# A nanobody on the strands and loops of a bacterial acyltransferase

The surface this nanobody covers is a patch of short strands and the loops between them. Phenylalanines and valines give it a greasy middle, while histidines, serines and other polar residues lie around them. It belongs to acyl-[acyl-carrier-protein]--UDP-N-acetylglucosamine O-acyltransferase from Enterobacterales, an enzyme of lipid A synthesis.

The target sequence, which may be only part of the enzyme: MIDPTATIHPSSVIEEGAIIGARVHIGPFCFIGANVEIGEGTVLKSHVVVNGHTRIGKDNQIYQFASIGEVNQDLKICR

The starting nanobody, 125 residues long: EVQLLESGGGLVQPGGSLRLSCAASGRTFIIIAMGWFRQAPGKGREFVATIRWSSGSTYYGDSVKGRFTISRDNSKNTAYLQMNSLRAEDTAVYYCAALARLLIGGSPGPVEMYWGQGTQVTVSS

In silico complex, binder last:
Amino acid sequence: MIDPTATIHPSSVIEEGAIIGARVHIGPFCFIGANVEIGEGTVLKSHVVVNGHTRIGKDNQIYQFASIGEVNQDLKICR
Amino acid sequence: EVQLLESGGGLVQPGGSLRLSCAASGRTFIIIAMGWFRQAPGKGREFVATIRWSSGSTYYGDSVKGRFTISRDNSKNTAYLQMNSLRAEDTAVYYCAALARLLIGGSPGPVEMYWGQGTQVTVSS
């Protein structure tokens, strides 16, 4: 389920089943797995991969080259 | 593990053309998407083009629309970037990238991002 206020670059791949919160921004060439939830206001810059049963909290900034696995995470990643 | 073998870079005059290739090889995997990013000195990696593997849908950065064309050959696990009407501003290292799902014992595993070593493209008078 993708909130209609989310902005997702068309090059990014969102698997069916992923939950994308309000005002989420996803930049180019990201991958979001089917069991991922992204909290409102979170920004993925570009070429970010999120796998597994992963929940990213609200208002995070996730920078280029991040690879996020099967953990429940509330984090900022600077690169 | 998936490896990306890049080729096709070089030196070209303004207005010229180059074709980049990127072949994915390794153990059992399913390609989700392939594409190119580029990096000029002192800058971050800029999105150039991507192709979704199953659908063939293509997406381009604004600076290259109409001049670059990305395509694929499913049988060779290879993507191609045809670069036409090249300009000095296109000078950069071009990195192939792939999103691939690894198969573990025949079962779907994680999706990982893989990067090539980079190919220099220089456009100079």

None of these binders has been made or tested, so every structure and outcome here is computed. Residues are numbered sequentially along each chain, without an antibody numbering scheme.

In the starting model, target F29 is surrounded by binder F37, T50, A97, L99 and M113. The binder's CDR3 loop also covers target F31 with L99 and V111, and its R101 forms a salt bridge with target E15. In CDR2, binder R52 and Y59 hold the target loop from P10 to S12. The framework takes part too, with binder F47 against target H9, S11 and P28, and binder R45 and W115 against target F65.

Each variant is built on the running best and compared with it, beginning with this design.

## CDR3 over the target's phenylalanines

If T50→E + L99→W is made, the binder is predicted to bind far worse. Binder T50, in CDR2, originally rests on target S11 and F29, and binder L99 on target F29 and F31. The variant cannot be placed reliably on the target, so there are no new contacts to read. A charge beside a phenyl ring and an oversized tryptophan are both plausible causes, but their effects cannot be separated.

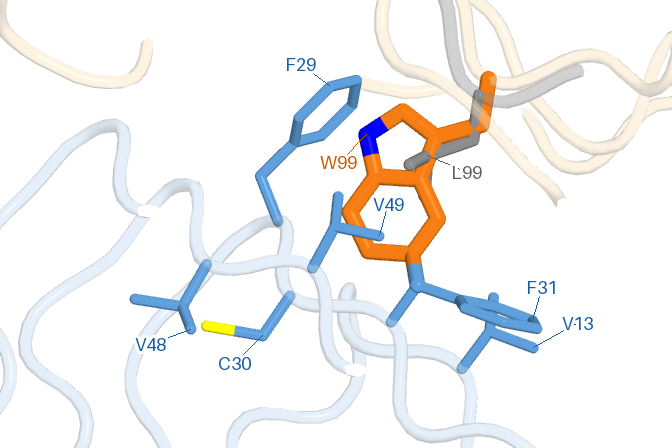
Binder L99→W near target V13, F29 and F31, with the old side chain in gray, the new one in orange and target residues in blue. Throughout, dashed lines are the polar contacts of just the one model drawn; a bond that most other predictions lack is treated as absent in the text.

In the event of V111→L, predicted affinity falls steeply. Binder V111 lays its side chain against target F31 while its backbone hydrogen-bonds to target N51. With leucine, no dependable binding arrangement emerges. Leucine is just as greasy but is longer and branches farther from the backbone, which suggests that shape matters here.

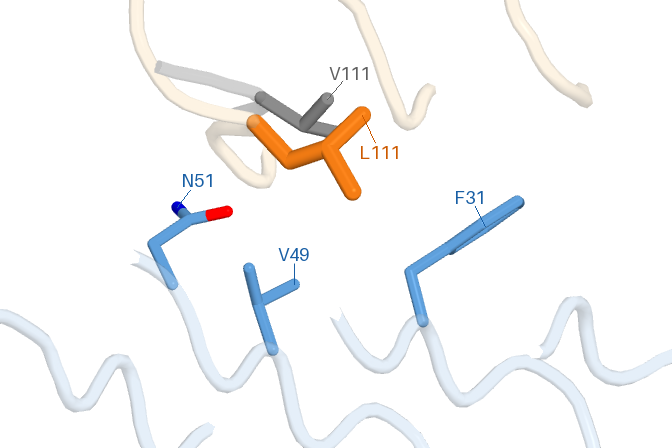
Binder V111→L beside target F31, V49 and N51.

What L99→F does to predicted binding is leave it about as it is. The ring keeps leucine's contacts with target F29 and F31 and extends to V13, C30 and V49. Elsewhere, binder P110 settles against target N51, while binder T50 loses target F29. The site apparently has room for a phenyl ring, but the wider contact brings no clear benefit, and the mutation is not kept.

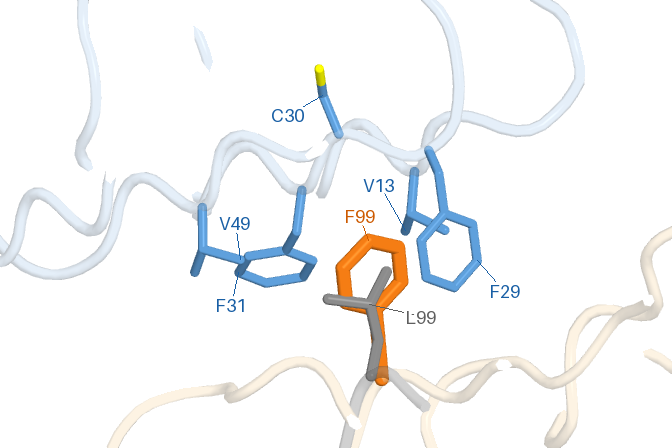
Binder L99→F among target V13, F29, C30, F31 and V49.

Modeling suggests that, upon L99→H, the binder loses affinity. Histidine still lies against target F29 and F31, and it adds a hydrogen bond to the backbone of F29. Burying a polar ring means stripping water from it, and the new bond probably fails to repay that cost.

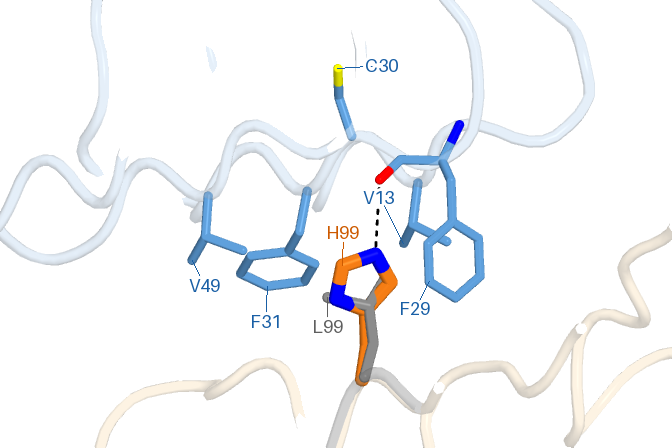
Binder L99→H with target F29, F31 and their neighbors.

With V111→F, the binder is expected to bind much less tightly. Where valine holds target F31 and N51, the phenylalanine variant yields no trustworthy complex at all. A likely reading is that a large ring cannot fit while the binder's backbone stays close enough to bond with target N51.

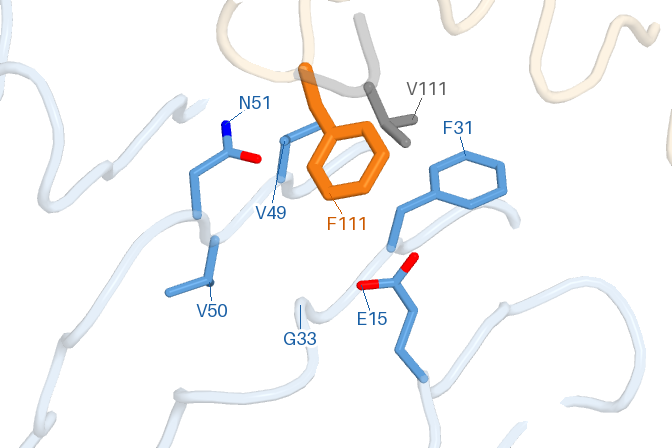
Binder V111→F with target residues including E15, F31, V49 and N51.

## The CDR2 edge and the length of CDR3

Computationally, the binder carrying Y59→F binds comparably to the running best, still the starting design. This CDR2 ring sits on target P10 and S11 with or without its hydroxyl, although binder F47 loses touch with target S11 in the variant. The ring seems to be the useful part, and tyrosine stays.

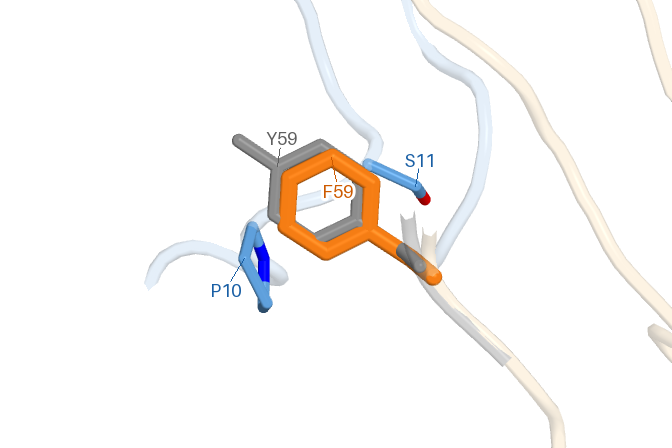
Binder Y59→F next to target P10 and S11.

If I104→V is made, the binder is predicted to bind about equally well. Neither side chain at this CDR3 position makes lasting contact with the target, so trimming a carbon presumably changes little at the interface. The mutation is not carried forward.

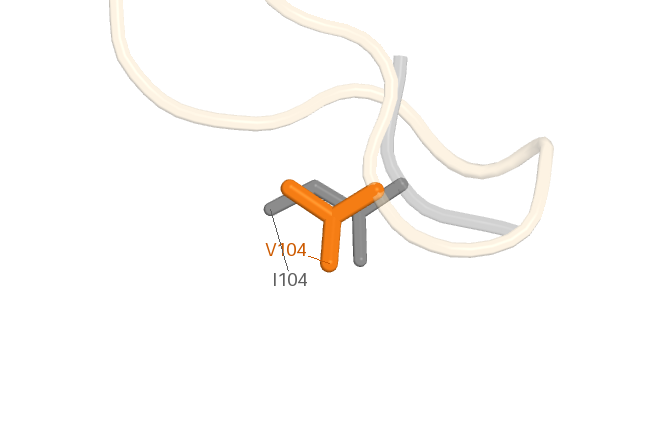
Binder I104→V, with no target residue near enough to draw.

In the event of L99→I, computed affinity stays roughly put. Isoleucine covers target F29 and F31 as leucine does, and binder I32, in CDR1, gains a contact with target F31. Position 99 appears to tolerate a moved branch in a nonpolar side chain of the same size. The running best keeps leucine.

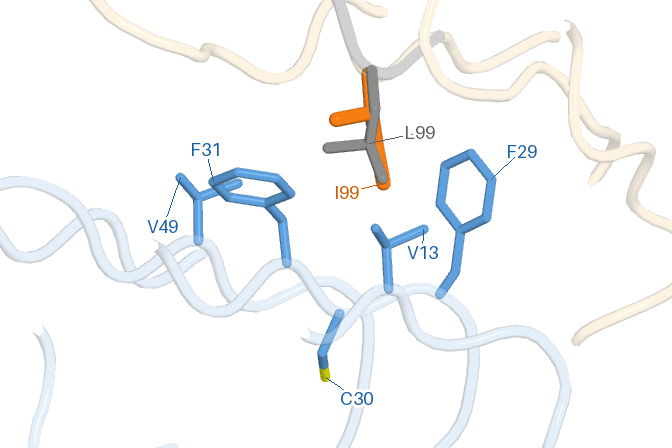
Binder L99→I facing target V13, F29, F31 and V49.

What P110→N does to modeled binding is very little. Binder P110, in CDR3, only grazes target N51, whereas asparagine rests against it. Both amides could be well satisfied by water, which may be why bringing them together earns no clear reward. Proline remains.

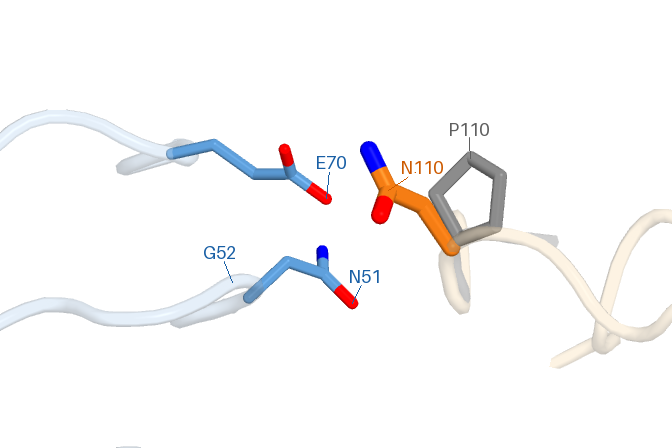
Binder P110→N near target N51, G52 and E70.

Modeling suggests that V111→I costs the binder affinity. Isoleucine preserves both the contact with target F31 and the backbone hydrogen bond to target N51, and the only contact lost is between binder F47 and target S11. The contacts therefore explain little. Sharing valine's branch next to the backbone may make isoleucine less disruptive than leucine, while its extra carbon still fits poorly.

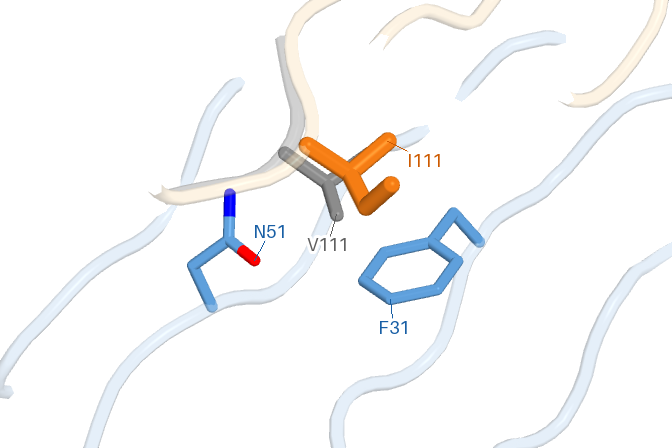
Binder V111→I alongside target F31 and N51.

With L99→I + P110→N, the binder is expected to bind about as tightly as before. The contacts repeat those of the separate mutations: binder I99 stays on target F29 and F31, binder N110 meets target N51, and binder I32 picks up target F31. These neutral mutations remain neutral together, and neither is adopted.

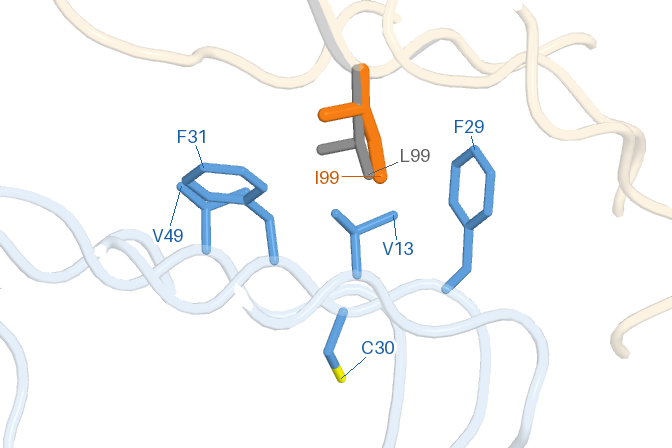
The L99→I mutation of this binder pair, with target F29, F31 and nearby residues.

Computationally, the binder carrying Y59→H + L99→W binds far less well than the running best. The original residues cover target P10 and S11 and target F29 and F31, respectively, but the variant's placement is too uncertain to describe. Both pairs containing W99 fare badly, which casts suspicion on tryptophan's bulk, though no variant tests it alone.

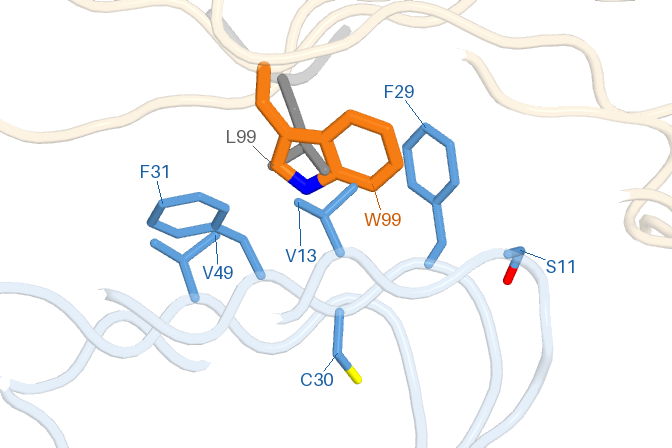
Binder L99→W amid target S11, V13, F29, F31 and V49.

## Both ends of CDR3

If E112→R is made, the binder is predicted to bind better. Binder E112 has no stable partner on the target, whereas arginine lies against target E70 and forms a salt bridge with it. Binder P110 also comes into contact with that glutamate. The gain probably comes from putting a long, positive side chain within reach of an acid, where a negative one has nothing to offer. This variant becomes the running best.

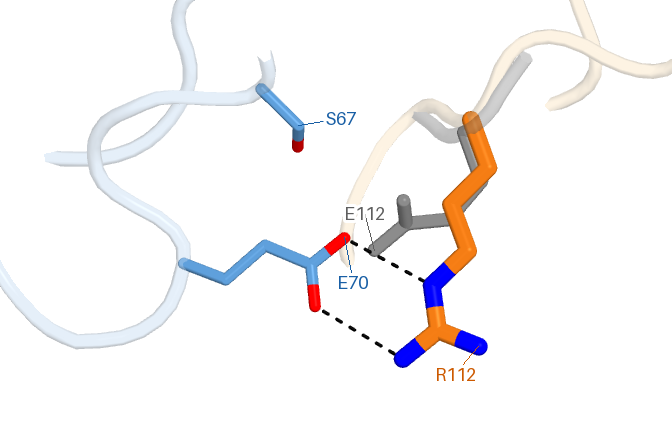
Binder E112→R with target S67 and E70.

In the event of V111→S, affinity is predicted to drop sharply. Valine's contacts with target F31 and N51 give way to a complex that cannot be modeled with confidence. Serine could in principle make the same backbone hydrogen bond, but it offers little nonpolar surface to target F31. Going smaller and polar seems to suit this site no better than going larger.

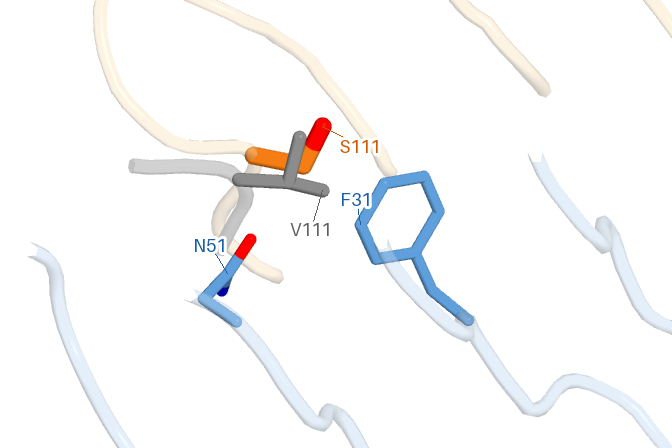
Binder V111→S beside target F31 and N51.

What L99→M does to predicted binding is strengthen it. Methionine retains target F29 and F31 and also reaches V13. Reach alone is unlikely to be the reason, since phenylalanine touches target V13 too without a gain, albeit in a binder lacking R112. Methionine's flexible, unbranched chain may simply settle more comfortably against the target's rings. M99 joins R112 in the running best.

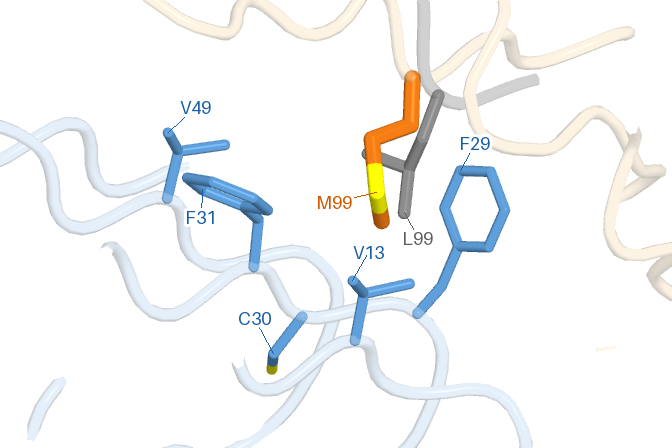
Binder L99→M among target V13, F29, C30, F31 and V49.

Modeling suggests that, upon R112→P + M113→I, the binder loses affinity. Proline gives up the salt bridge to target E70, and binder P110 loses that residue as well. Binder I113 keeps methionine's contacts with target F29, H47 and V49 but not C30, which binder M99 now touches. Binder F47 also slips off target S11. The missing salt bridge is a likely cause, although proline's backbone constraints or the mutation at 113 could contribute.

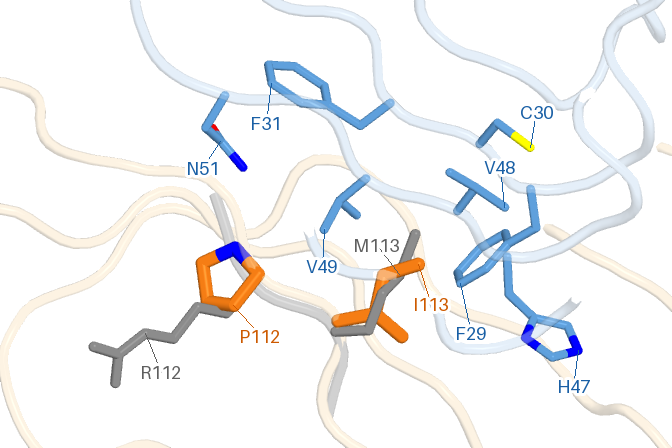
Binder R112→P + M113→I with target residues including F29, H47, V49 and N51.

With V111→L, now alongside M99 and R112, the binder is again expected to bind much less tightly. As before, no credible arrangement replaces valine's hold on target F31 and N51. The improvements nearby do not appear to loosen the demands on this position.

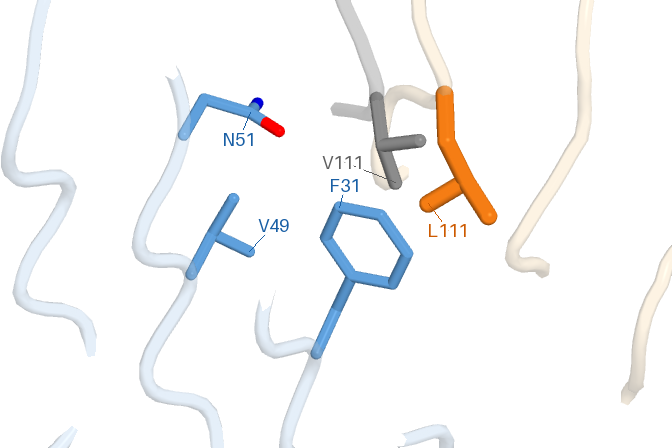
Binder V111→L near target F31, V49 and N51.

## The target's serine loop and the surroundings of its F29

Computationally, the binder carrying R52→K + M113→I binds more favorably than the running best. In CDR2, lysine preserves arginine's hydrogen bonds to the backbone of target P10 and S12, while its side chain trades contact with target V13 for S11. Binder I113 again sits on target F29, H47 and V49, leaving target C30 to binder M99.

Lysine may fit the serine loop more neatly, or I113 and M99 may share the hydrophobic patch better. Neither mutation is tested alone, and M113→I also appears in a losing pair, so the credit belongs to the combination. Both are carried forward.

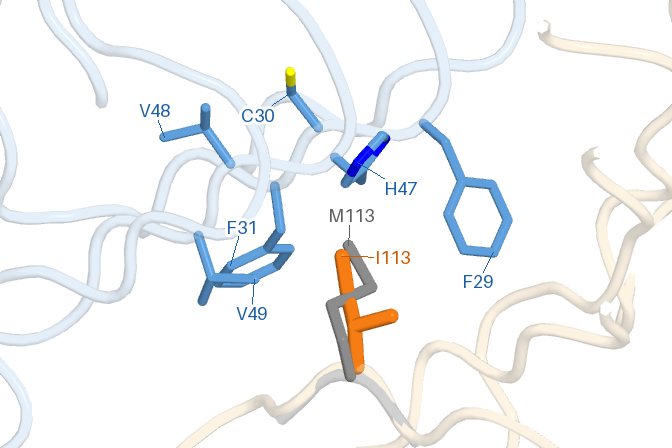
Binder M113→I with target F29, C30, H47, V49 and their neighbors.

If G35→V is made, the binder is predicted to bind far worse. Binder G35, in CDR1, only just reaches target F29, and valine presses directly against it. Binder F37 gains target P28 and binder K52 gains target V13, but established contacts disappear. Binder T50 leaves target F29, binder Y59 leaves target S11, and binder K52 loses its hydrogen bond to the backbone of target S12. Glycine probably leaves space for the target's ring, and filling that space seems to shift CDR2 out of position. Glycine stays.

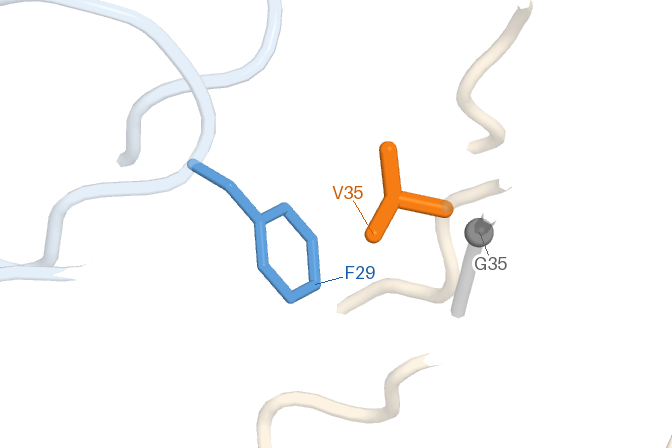
Binder G35→V next to target F29.

## The whole interface

The best design overall carries R52→K + L99→M + E112→R + M113→I. It is predicted to bind far better than the starting nanobody, and its interface is modeled with confidence.

Its sequence: EVQLLESGGGLVQPGGSLRLSCAASGRTFIIIAMGWFRQAPGKGREFVATIKWSSGSTYYGDSVKGRFTISRDNSKNTAYLQMNSLRAEDTAVYYCAAMARLLIGGSPGPVRIYWGQGTQVTVSS

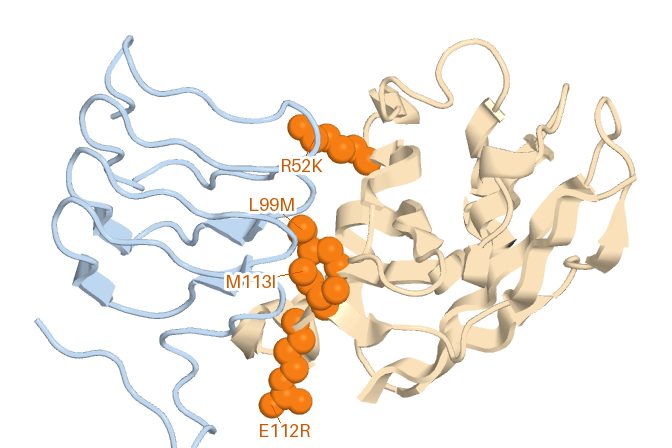
The whole final complex, with the target in pale blue, the binder in pale orange and the side chains that differ from the start as orange spheres.

The predictions favor a closely fitted, largely nonpolar surface over target F29 and F31. Binder A33, F37, T50, A97, M99 and I113 surround F29, with glycine at 35 apparently leaving it room. At binder position 99, methionine does best, while leucine, isoleucine and phenylalanine are tolerated. Position 111 is much stricter: valine, with its side chain on target F31 and its backbone bonded to target N51, beats every replacement tried.

Around that center, the favored design matches the target's polar groups. Binder R112 pairs with target E70, and binder R101, never varied, pairs with target E15. Binder position 52 donates hydrogen bonds to the backbone of target P10 and S12, with lysine favored in combination with I113. Either tyrosine or phenylalanine serves at binder position 59, and the unchanged framework residues R45, F47 and W115 complete the footprint.

The models argue against replacing binder V111, putting valine in place of G35, or burying histidine at 99. On the weaker evidence of paired mutations, they also discourage tryptophan at 99 and proline at 112. Extra contact alone is a poor guide on this target, where the predictions favor side chains that fit the hydrophobic center without crowding it and positive charges that reach the acids at its edge.